# Mutating an antibody Fv against a Bacillota metallopeptidase family protein

The target, a metallopeptidase family protein from Bacillota: MMLSIERVNQLLDEAVEDYPPQLLRQLTGGIVLLEDTVPDPDAGAEVYVLGEYCWDGLGRYIRLYYGSFAAVLSQEPEEVWAEELRRTLRHELTHHVEGLAGERSLERRDARQLEAFRSAGAYPPGGAGEEA

The starting Fv, numbered sequentially along each chain: VH: DVQLQESGPSLVKPSQTLSLTCSVTGDSDDPDVWSWIRKFPGNRLEYMGYVDDLGFTFYNPSLKSRISITRDTSKNQYYLDLNSVTTEDTATYYCANLPRQYWGQGTLVTVSA VL: DIVLTQSPATLSVTPGNSVSLSCRASQSVRSFLHWYQQKSHESPRLLIKYASQRLSGIPSRFRGRGRGTRFRLSINSVETEDFGMYFCQQTRYSDVTFGGGTKLEIK

This is the structural model for those sequences.
């Protein structure tokens, strides 16, 4: 089923409740859900980036791409959307934790980590399924 | 809450270095990032660059090697140096924390012979 | 180099009327387009992030829309406190740029 961006935002709010408020406060640019569909430049057709961790002049923040979730999950029930959203969020928050430890190269490795998860074929593109 | 205050000279001669200080009060131990933005006469805005909590910097390519942004964490101060200024560098200079939208009030710097 | 072109340069309006401000990017910035307001003698104020997401405390009469290269900021029923400069900003590329601004003034 195709979930609306509003419904996915509600699921995101629920997923965020799993984490300590201090960790989220240190994500100074927050978590943003964007309409964009982002093809993975390093992968074949129909492979999409679900989210990314960023660290720059806008702070430390996570971008989640609704269009990418829709492209991957449009035929899946809502609980699969919720599970994939939680997995993606956890993956990006792992980068945040590593970034708090001063590992700047996390931004460069994100694309490689995402590719590894997708190549394994264990879950939808976005690389988060194994970490749930 | 966090407050930002720009300080420095209001008049600089061409070819000199423009040096400004951003003083931050009420800051927390949370990692963060500090930017410089300027507004030209005629109301055009330019993003100049940032320094983050680990000392990494980014500079707008249009400013190239003329710009330096540094920090002194013991004083909670952030510095802008802009070398070899011309009259085209006349502007109101702001320091800002963009993630949380804290802005200084801005300081007008005039470059004039 | 990303150029953001705002139009019109000046927009005169009677309070109570509605307006729409335009921002056009020279190439796609996806949704990474933000709107700032700057009133006289004040610092810039972020109104809308990521094309359409209003910040907390921003009145609902401000609405953003657009994606790619064409963006609009609408202000329904302009109030006297809304007069000032409005800037768009793109953050897709590392050379972060602002538009030239639209001045909203009383008619």
């Amino acid at each position: 089923m195709m979930l609306s961006i509003e419904r996915v935002n509600q699921l995101l709010d629920e997923a965020v409740e799993d984490y300590p408020p201090q960790l989220l406060r240190q994500l100074t640019g927050g978590i943003v859900l964007l309409e964009d569909t982002v093809p993975d430049p390093d992968a074949g057709a129909e492979v999409y980036v679900l989210g990314e961790y960023c660290w720059d002049g806008l702070g430390r923040y996570i971008r989640l791409y609704y269009g990418s979730f829709a492209a991957v999950l449009s035929q899946e029930p809502e609980e699969v959307w919720a599970e994939e959203l939680r997995r993606t969020l956890r993956h990006e928050l792992t980068h945040h934790v590593e970034g708090l430890a001063g590992e700047r190269s996390l931004e460069r490795r994100d694309a490689r980590q995402l590719e590894a998860f997708r190549s394994a074929g264990a879950y939808p593109p976005g690389g988060a399924g194994e970490e749930a | 809450d966090v407050q930002l205050q720009e300080s420095g000279p209001s008049l600089v001669k061409p070819s000199q270095t423009l040096s400004l200080t951003c003083s931050v009060t009420g800051d927390s131990d949370d990692p963060d990032v500090w930017s410089w933005i300027r507004k030209f006469p005629g109301n055009r805005l330019e993003y100049m660059g940032y320094v983050d909590d680990l000392g990494f910097t980014f500079y707008n390519p249009s400013l190239k090697s003329r710009i330096s942004i540094t920090r002194d964490t013991s004083k909670n101060q952030y510095y802008l140096d802009l070398n070899s200024v011309t009259t085209e560098d006349t502007a109101t200079y702001y320091c800002a924390n963009l993630p949380r939208q804290y802005w200084g009030q801005g300081t007008l710097v005039t470059v004039s012979a | 180099d990303i150029v953001l072109t705002q139009s019109p340069a000046t927009l005169s309006v009677t309070p109570g009327n509605s307006v729409s401000l335009s921002c056009r990017a020279s190439q796609s910035v996806r949704s990474f387009l933000h709107w700032y307001q700057q009133k006289s003698h004040e610092s810039p104020r972020l109104l809308i992030k990521y094309a359409s997401q209003r910040l907390s405390g921003i009145p609902s009469r401000f609405r953003g829309r657009g994606r790619g290269t064409r963006f609009r900021l609408s202000i329904n029923s302009v109030e006297t406190e809304d007069f000032g400069m409005y800037f768009c900003q793109q953050t897709r590329y590392s050379d972060v740029t602002f538009g030239g601004g639209t001045k909203l003034e009383i008619k």

All structures and binding effects described here were predicted by computation, not measured.

## Step 1: heavy-chain D32N + P99A + light-chain V96F

In the D32N + P99A + V96F variant, predicted recognition of the target was far poorer than in the starting design, which remained the reference. Heavy-chain P99 had rested against target T28, L58 and G59, heavy-chain D32 had grazed T28, and light-chain V96 had made no lasting contact. The variant could not be placed reliably, so its contacts offered no explanation.

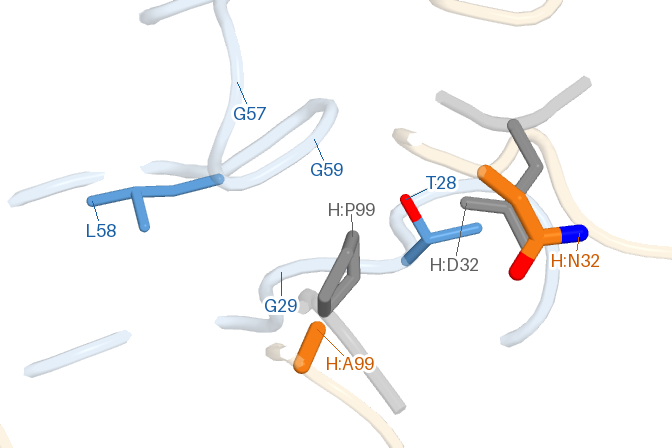
Heavy-chain P99A and D32N overlaid on the reference pose near target T28 and L58, with old side chains gray, new ones orange and target residues blue. Dashes in these pictures mark polar contacts in a single prediction; the text goes by what most predictions agree on, which may be fewer bonds.

## Step 2: heavy-chain L54N + P99E

The L54N + P99E change hurt predicted binding badly. Heavy-chain L54 had leaned on target W55, and P99 on the loop around target L58. No dependable binding mode emerged. Burying a carboxylate beside a leucine may have been costly, but the two mutations were not separated.

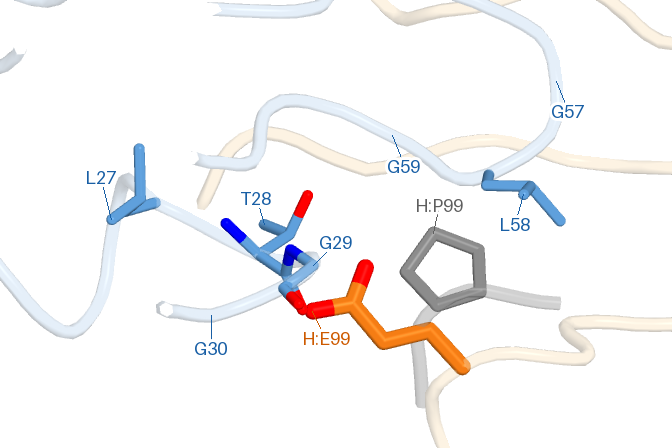
Heavy-chain P99E overlaid on the reference pose near target T28, L58 and G59.

## Step 3: light-chain Y50T + Q53F

Y50T + Q53F was evaluated for its effect on binding, and the prediction was strongly unfavorable. Light-chain Y50 had covered target V32 and L34, while Q53 had hydrogen-bonded to the backbone of target L33. Threonine is much shorter than tyrosine and phenylalanine cannot form that bond, so losing both holds on one strand may explain why the variant found no clear placement.

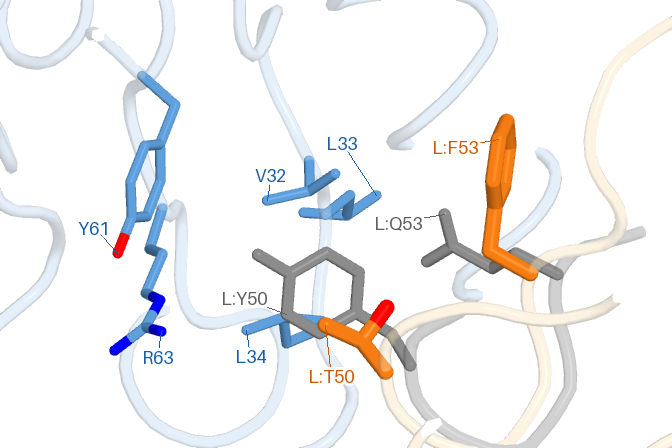
Light-chain Y50T and Q53F overlaid on the reference pose beside target V32, L33 and L34.

## Step 4: heavy-chain P31L + P99I + light-chain F32Y

With P31L + P99I + F32Y, modelled recognition fell far below that of the reference. Heavy-chain P31 had touched target Q26, R60 and L100, and light-chain F32 had lain against target L34 and R63. Replacing two prolines with larger residues could have reshaped their loops, but the variant's position was too uncertain to tell.

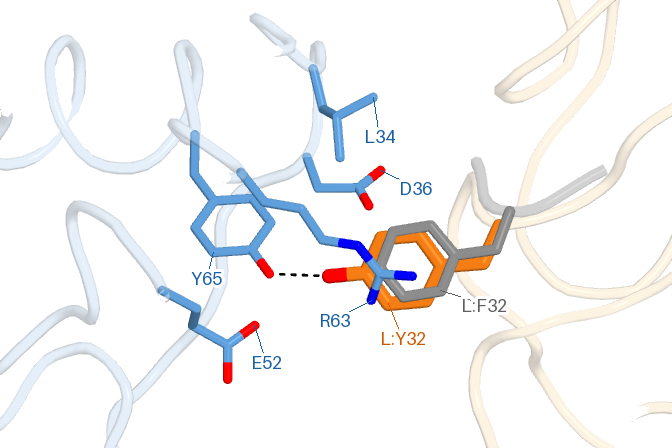
Light-chain F32Y among target L34, R63 and Y65.

## Step 5: heavy-chain D32Y + light-chain Y50S

The D32Y + Y50S change was predicted to weaken binding greatly. Heavy-chain D32 had only brushed target T28, whereas light-chain Y50 had covered target V32 and L34. No trustworthy complex resulted. As in step 3, a small polar residue probably covered that hydrophobic pair poorly.

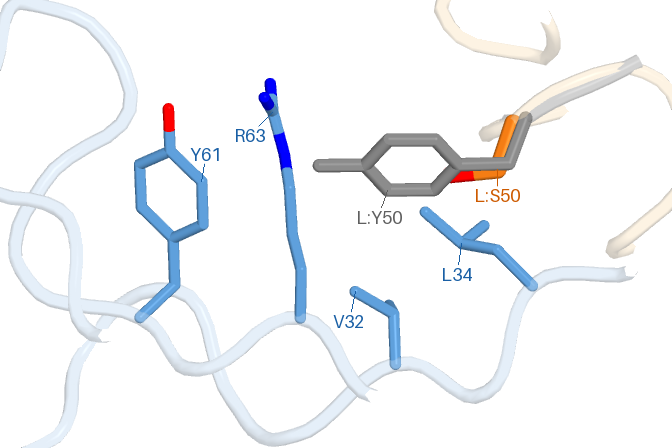
Light-chain Y50S overlaid on the reference pose beside target V32 and L34.

## Step 6: heavy-chain P99S + light-chain F32R

For P99S + F32R, the computed verdict was strongly unfavorable. The mutations removed the heavy-chain proline beside target L58 and the light-chain ring beside target R63. An arginine facing R63 would be expected to repel it, although there was no settled structure to confirm this.

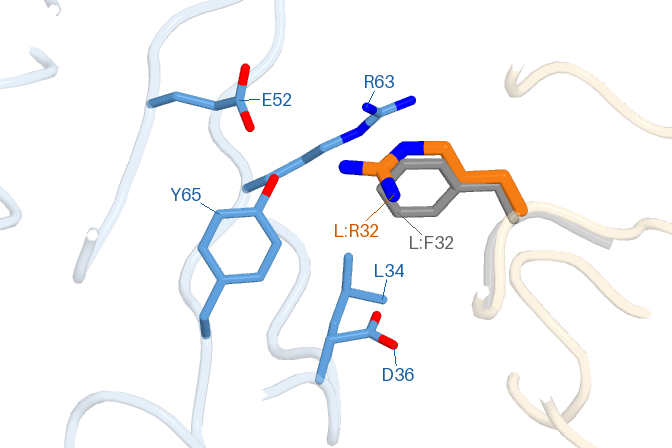
Light-chain F32R overlaid on the reference pose near target L34 and R63.

## Step 7: heavy-chain D30N + S35T

In the D30N + S35T variant, predicted recognition was far poorer than in the reference. Heavy-chain D30 had formed a salt bridge with target R25, and S35 had just reached target G57. Either the lost charge or the added methyl group could have mattered, and the uncertain placement left this open.

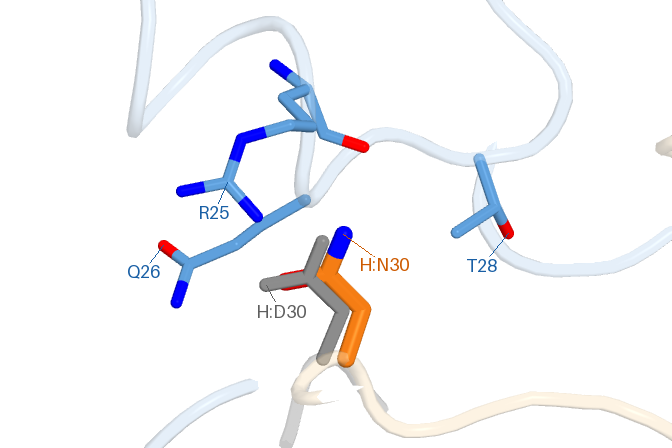
Heavy-chain D30N overlaid on the reference pose near target R25 and Q26.

## Step 8: heavy-chain V33T + R100K + light-chain V96F

The V33T + R100K + V96F change helped predicted binding greatly, and this variant became the reference. Light-chain F96 reached target G57 and L58, where valine had made no stable contact. Heavy-chain K100 settled against target T28, whereas arginine had only skimmed R25 and T28. Heavy-chain D32 also closed onto T28, and T33 kept valine's contact with target G57.

Glycine leaves backbone exposed for a flat ring to cover, so F96 plausibly filled a gap. It could not take sole credit, however, and it had not rescued step 1.

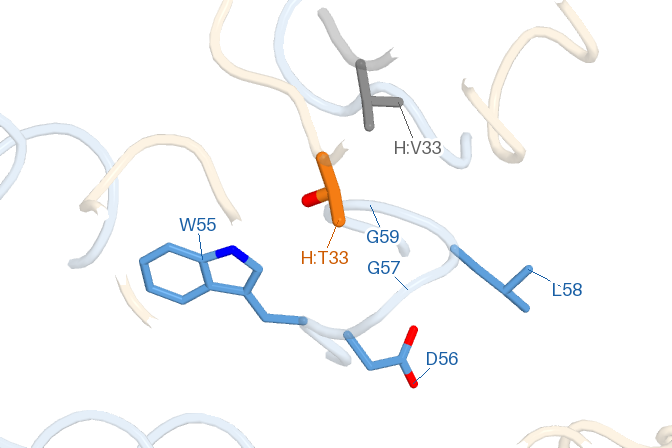
Heavy-chain V33T beside target D56, G57 and L58.

## Step 9: heavy-chain L54A + light-chain Q53I

L54A + Q53I was assessed against the new reference, and the prediction was strongly unfavorable. Heavy-chain L54 had contacted target W55 and E103, and light-chain Q53 had bonded to the backbone of target L33. Alanine offers less surface and isoleucine's side chain cannot hydrogen-bond, but without a reliable complex these losses could not be weighed.

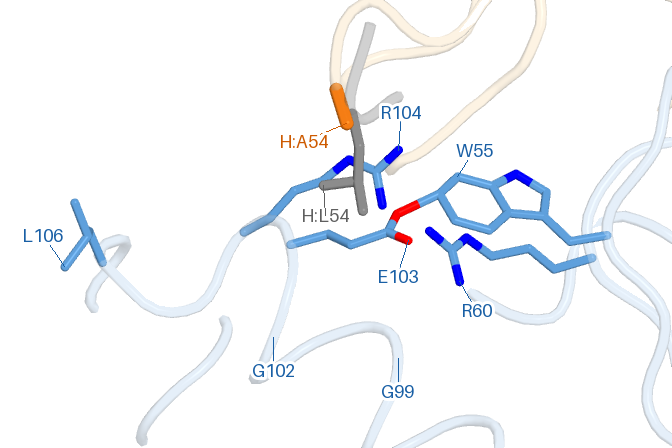
Heavy-chain L54A near target W55 and E103.

## Step 10: heavy-chain T33S + S35G

With T33S + S35G, computed recognition was far weaker than in the reference. Heavy-chain T33 had sat against target G57, with S35 at the edge of contact. The variant had no well-defined placement, perhaps because trimming both residues left a hollow or loosened the antibody backbone.

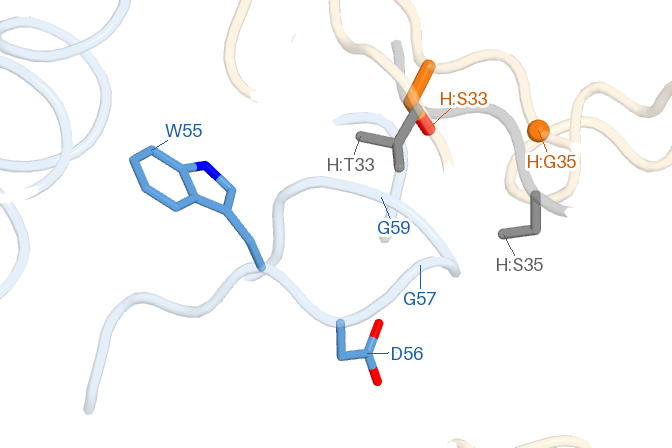
Heavy-chain T33S and S35G near target D56 and G57.

## Step 11: heavy-chain L54A + light-chain F32D

The L54A + F32D change helped predicted binding, and both mutations passed into the reference. Light-chain D32 traded the ring's contacts with target L34, R63 and Y65 for a salt bridge with R63. Heavy-chain A54 kept target W55 but lost E103, and heavy-chain P31 lost target L100.

Charge pairing was the likeliest benefit, consistent with the poor result for arginine in step 6. Because L54A was tolerated here, suspicion for step 9 fell mainly on Q53I.

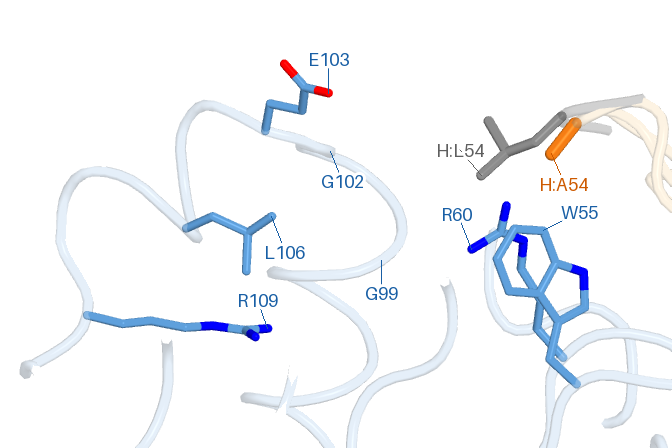
Heavy-chain L54A near target W55, R60 and E103.

## Step 12: heavy-chain S35F + K100S

For S35F + K100S, the predicted effect was unfavorable, and the reference stood. The antibody shifted, with heavy-chain F35 meeting target G57 and heavy-chain T33 and Y50 gaining hydrogen bonds to its backbone. However, S100 lost lysine's contact with target T28, and heavy-chain L98 left target L58. Those losses apparently outweighed the new bonds.

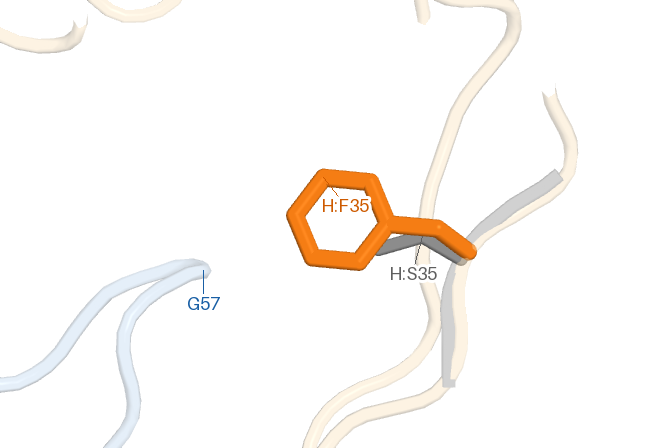
Heavy-chain S35F beside target G57, with the earlier binder overlaid on the new pose.

## Step 13: heavy-chain D32G + Y50W + F56R

In the D32G + Y50W + F56R variant, predicted recognition roughly equalled that of the reference, which was retained. Heavy-chain W50 covered target D56 and G57 as tyrosine had. R56, unlike phenylalanine, lay against target W55 and hydrogen-bonded to its backbone, while G32 gave up target T28. Gain and loss may have cancelled.

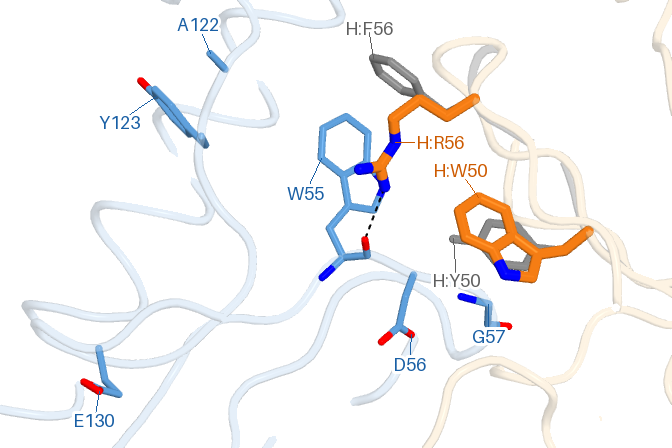
Heavy-chain Y50W and F56R near target W55, D56 and G57.

## Step 14: heavy-chain D30H + P99A

The D30H + P99A change was about neutral for modelled binding and was not kept. Heavy-chain D30 by now only grazed target Q26, and histidine made fuller contact there. A99 merely brushed target T28, G29 and L58, where proline had fitted against T28 and L58. Proline was therefore replaceable in this setting, though H30 may have compensated.

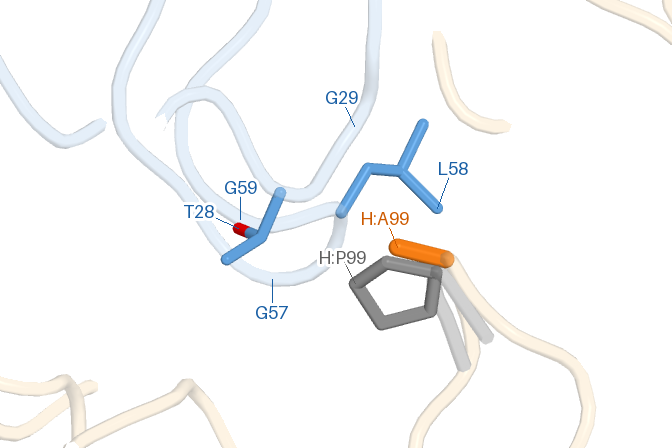
Heavy-chain P99A near target T28, G29 and L58.

## Step 15: heavy-chain L98I + P99Q + light-chain F96V

L98I + P99Q + F96V was evaluated, and the prediction was strongly unfavorable. Heavy-chain I98 lost target L58, light-chain V96 lost target G57 and L58, and heavy-chain Q99 replaced proline's packing with a hydrogen bond to the L58 backbone.

The antibody shifted. Among other changes, heavy-chain T33 left target G57 to bond with T28, heavy-chain Y47 bonded to the G57 backbone, and heavy-chain D32 lost T28. As in step 12, new hydrogen bonds seemed a poor exchange for nonpolar contact around L58.

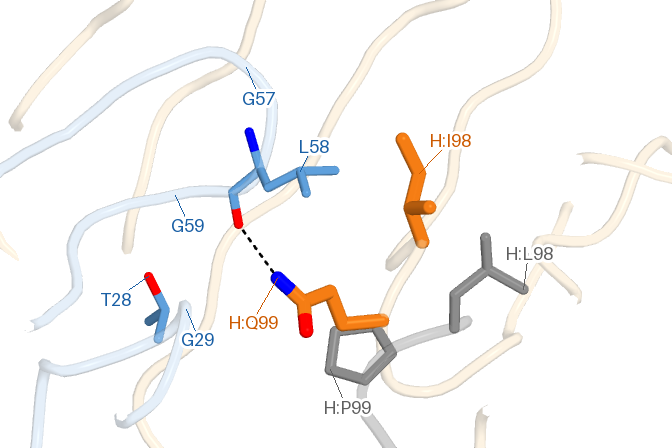
Heavy-chain P99Q and L98I near target T28, G57 and L58.

## The resulting design and what the predictions favored

The best design came from step 11 and was predicted to bind far better than the start, with a confidently modelled interface. It carried heavy-chain V33T + L54A + R100K and light-chain F32D + V96F.

Its sequence: VH: DVQLQESGPSLVKPSQTLSLTCSVTGDSDDPDTWSWIRKFPGNRLEYMGYVDDAGFTFYNPSLKSRISITRDTSKNQYYLDLNSVTTEDTATYYCANLPKQYWGQGTLVTVSA VL: DIVLTQSPATLSVTPGNSVSLSCRASQSVRSDLHWYQQKSHESPRLLIKYASQRLSGIPSRFRGRGRGTRFRLSINSVETEDFGMYFCQQTRYSDFTFGGGTKLEIK

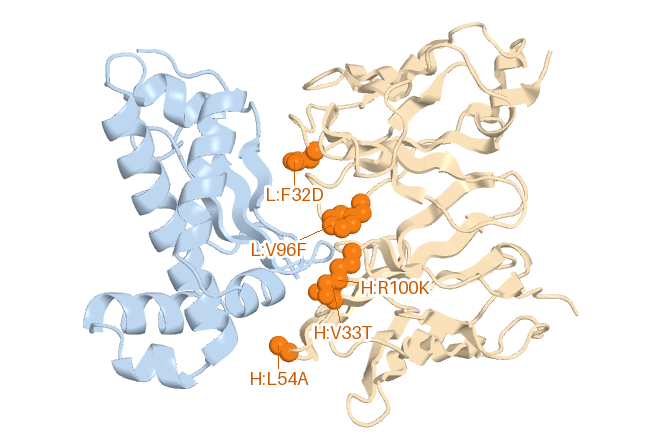
The final complex, with the target pale blue, the binder pale orange and side chains that differ from the start as orange spheres.

Since mutations always came in groups, the preferences at single positions are inferences. Above all, the predictions favored close packing around target G57 and L58: an aromatic ring at light-chain 96, leucine at heavy-chain 98 and a compact nonpolar residue at heavy-chain 99. Heavy-chain T33, an aromatic residue at heavy-chain 50 and light-chain T91 completed that enclosure. Nearby, heavy-chain D32 and K100 held target T28, D53 paired with target R60, and D52 and A54 met target W55.

Along target residues 32 to 36, the favored light chain offered the broad ring of Y50, hydrogen bonds from Q53 and S31, and a salt bridge from R67 to target E35. An acid at light-chain 32 suited target R63.

The predictions disfavored combinations that shrank light-chain Y50, made light-chain 53 hydrophobic, put a positive charge at light-chain 32, altered heavy-chain S35, or gave up packing on target L58 in exchange for hydrogen bonds.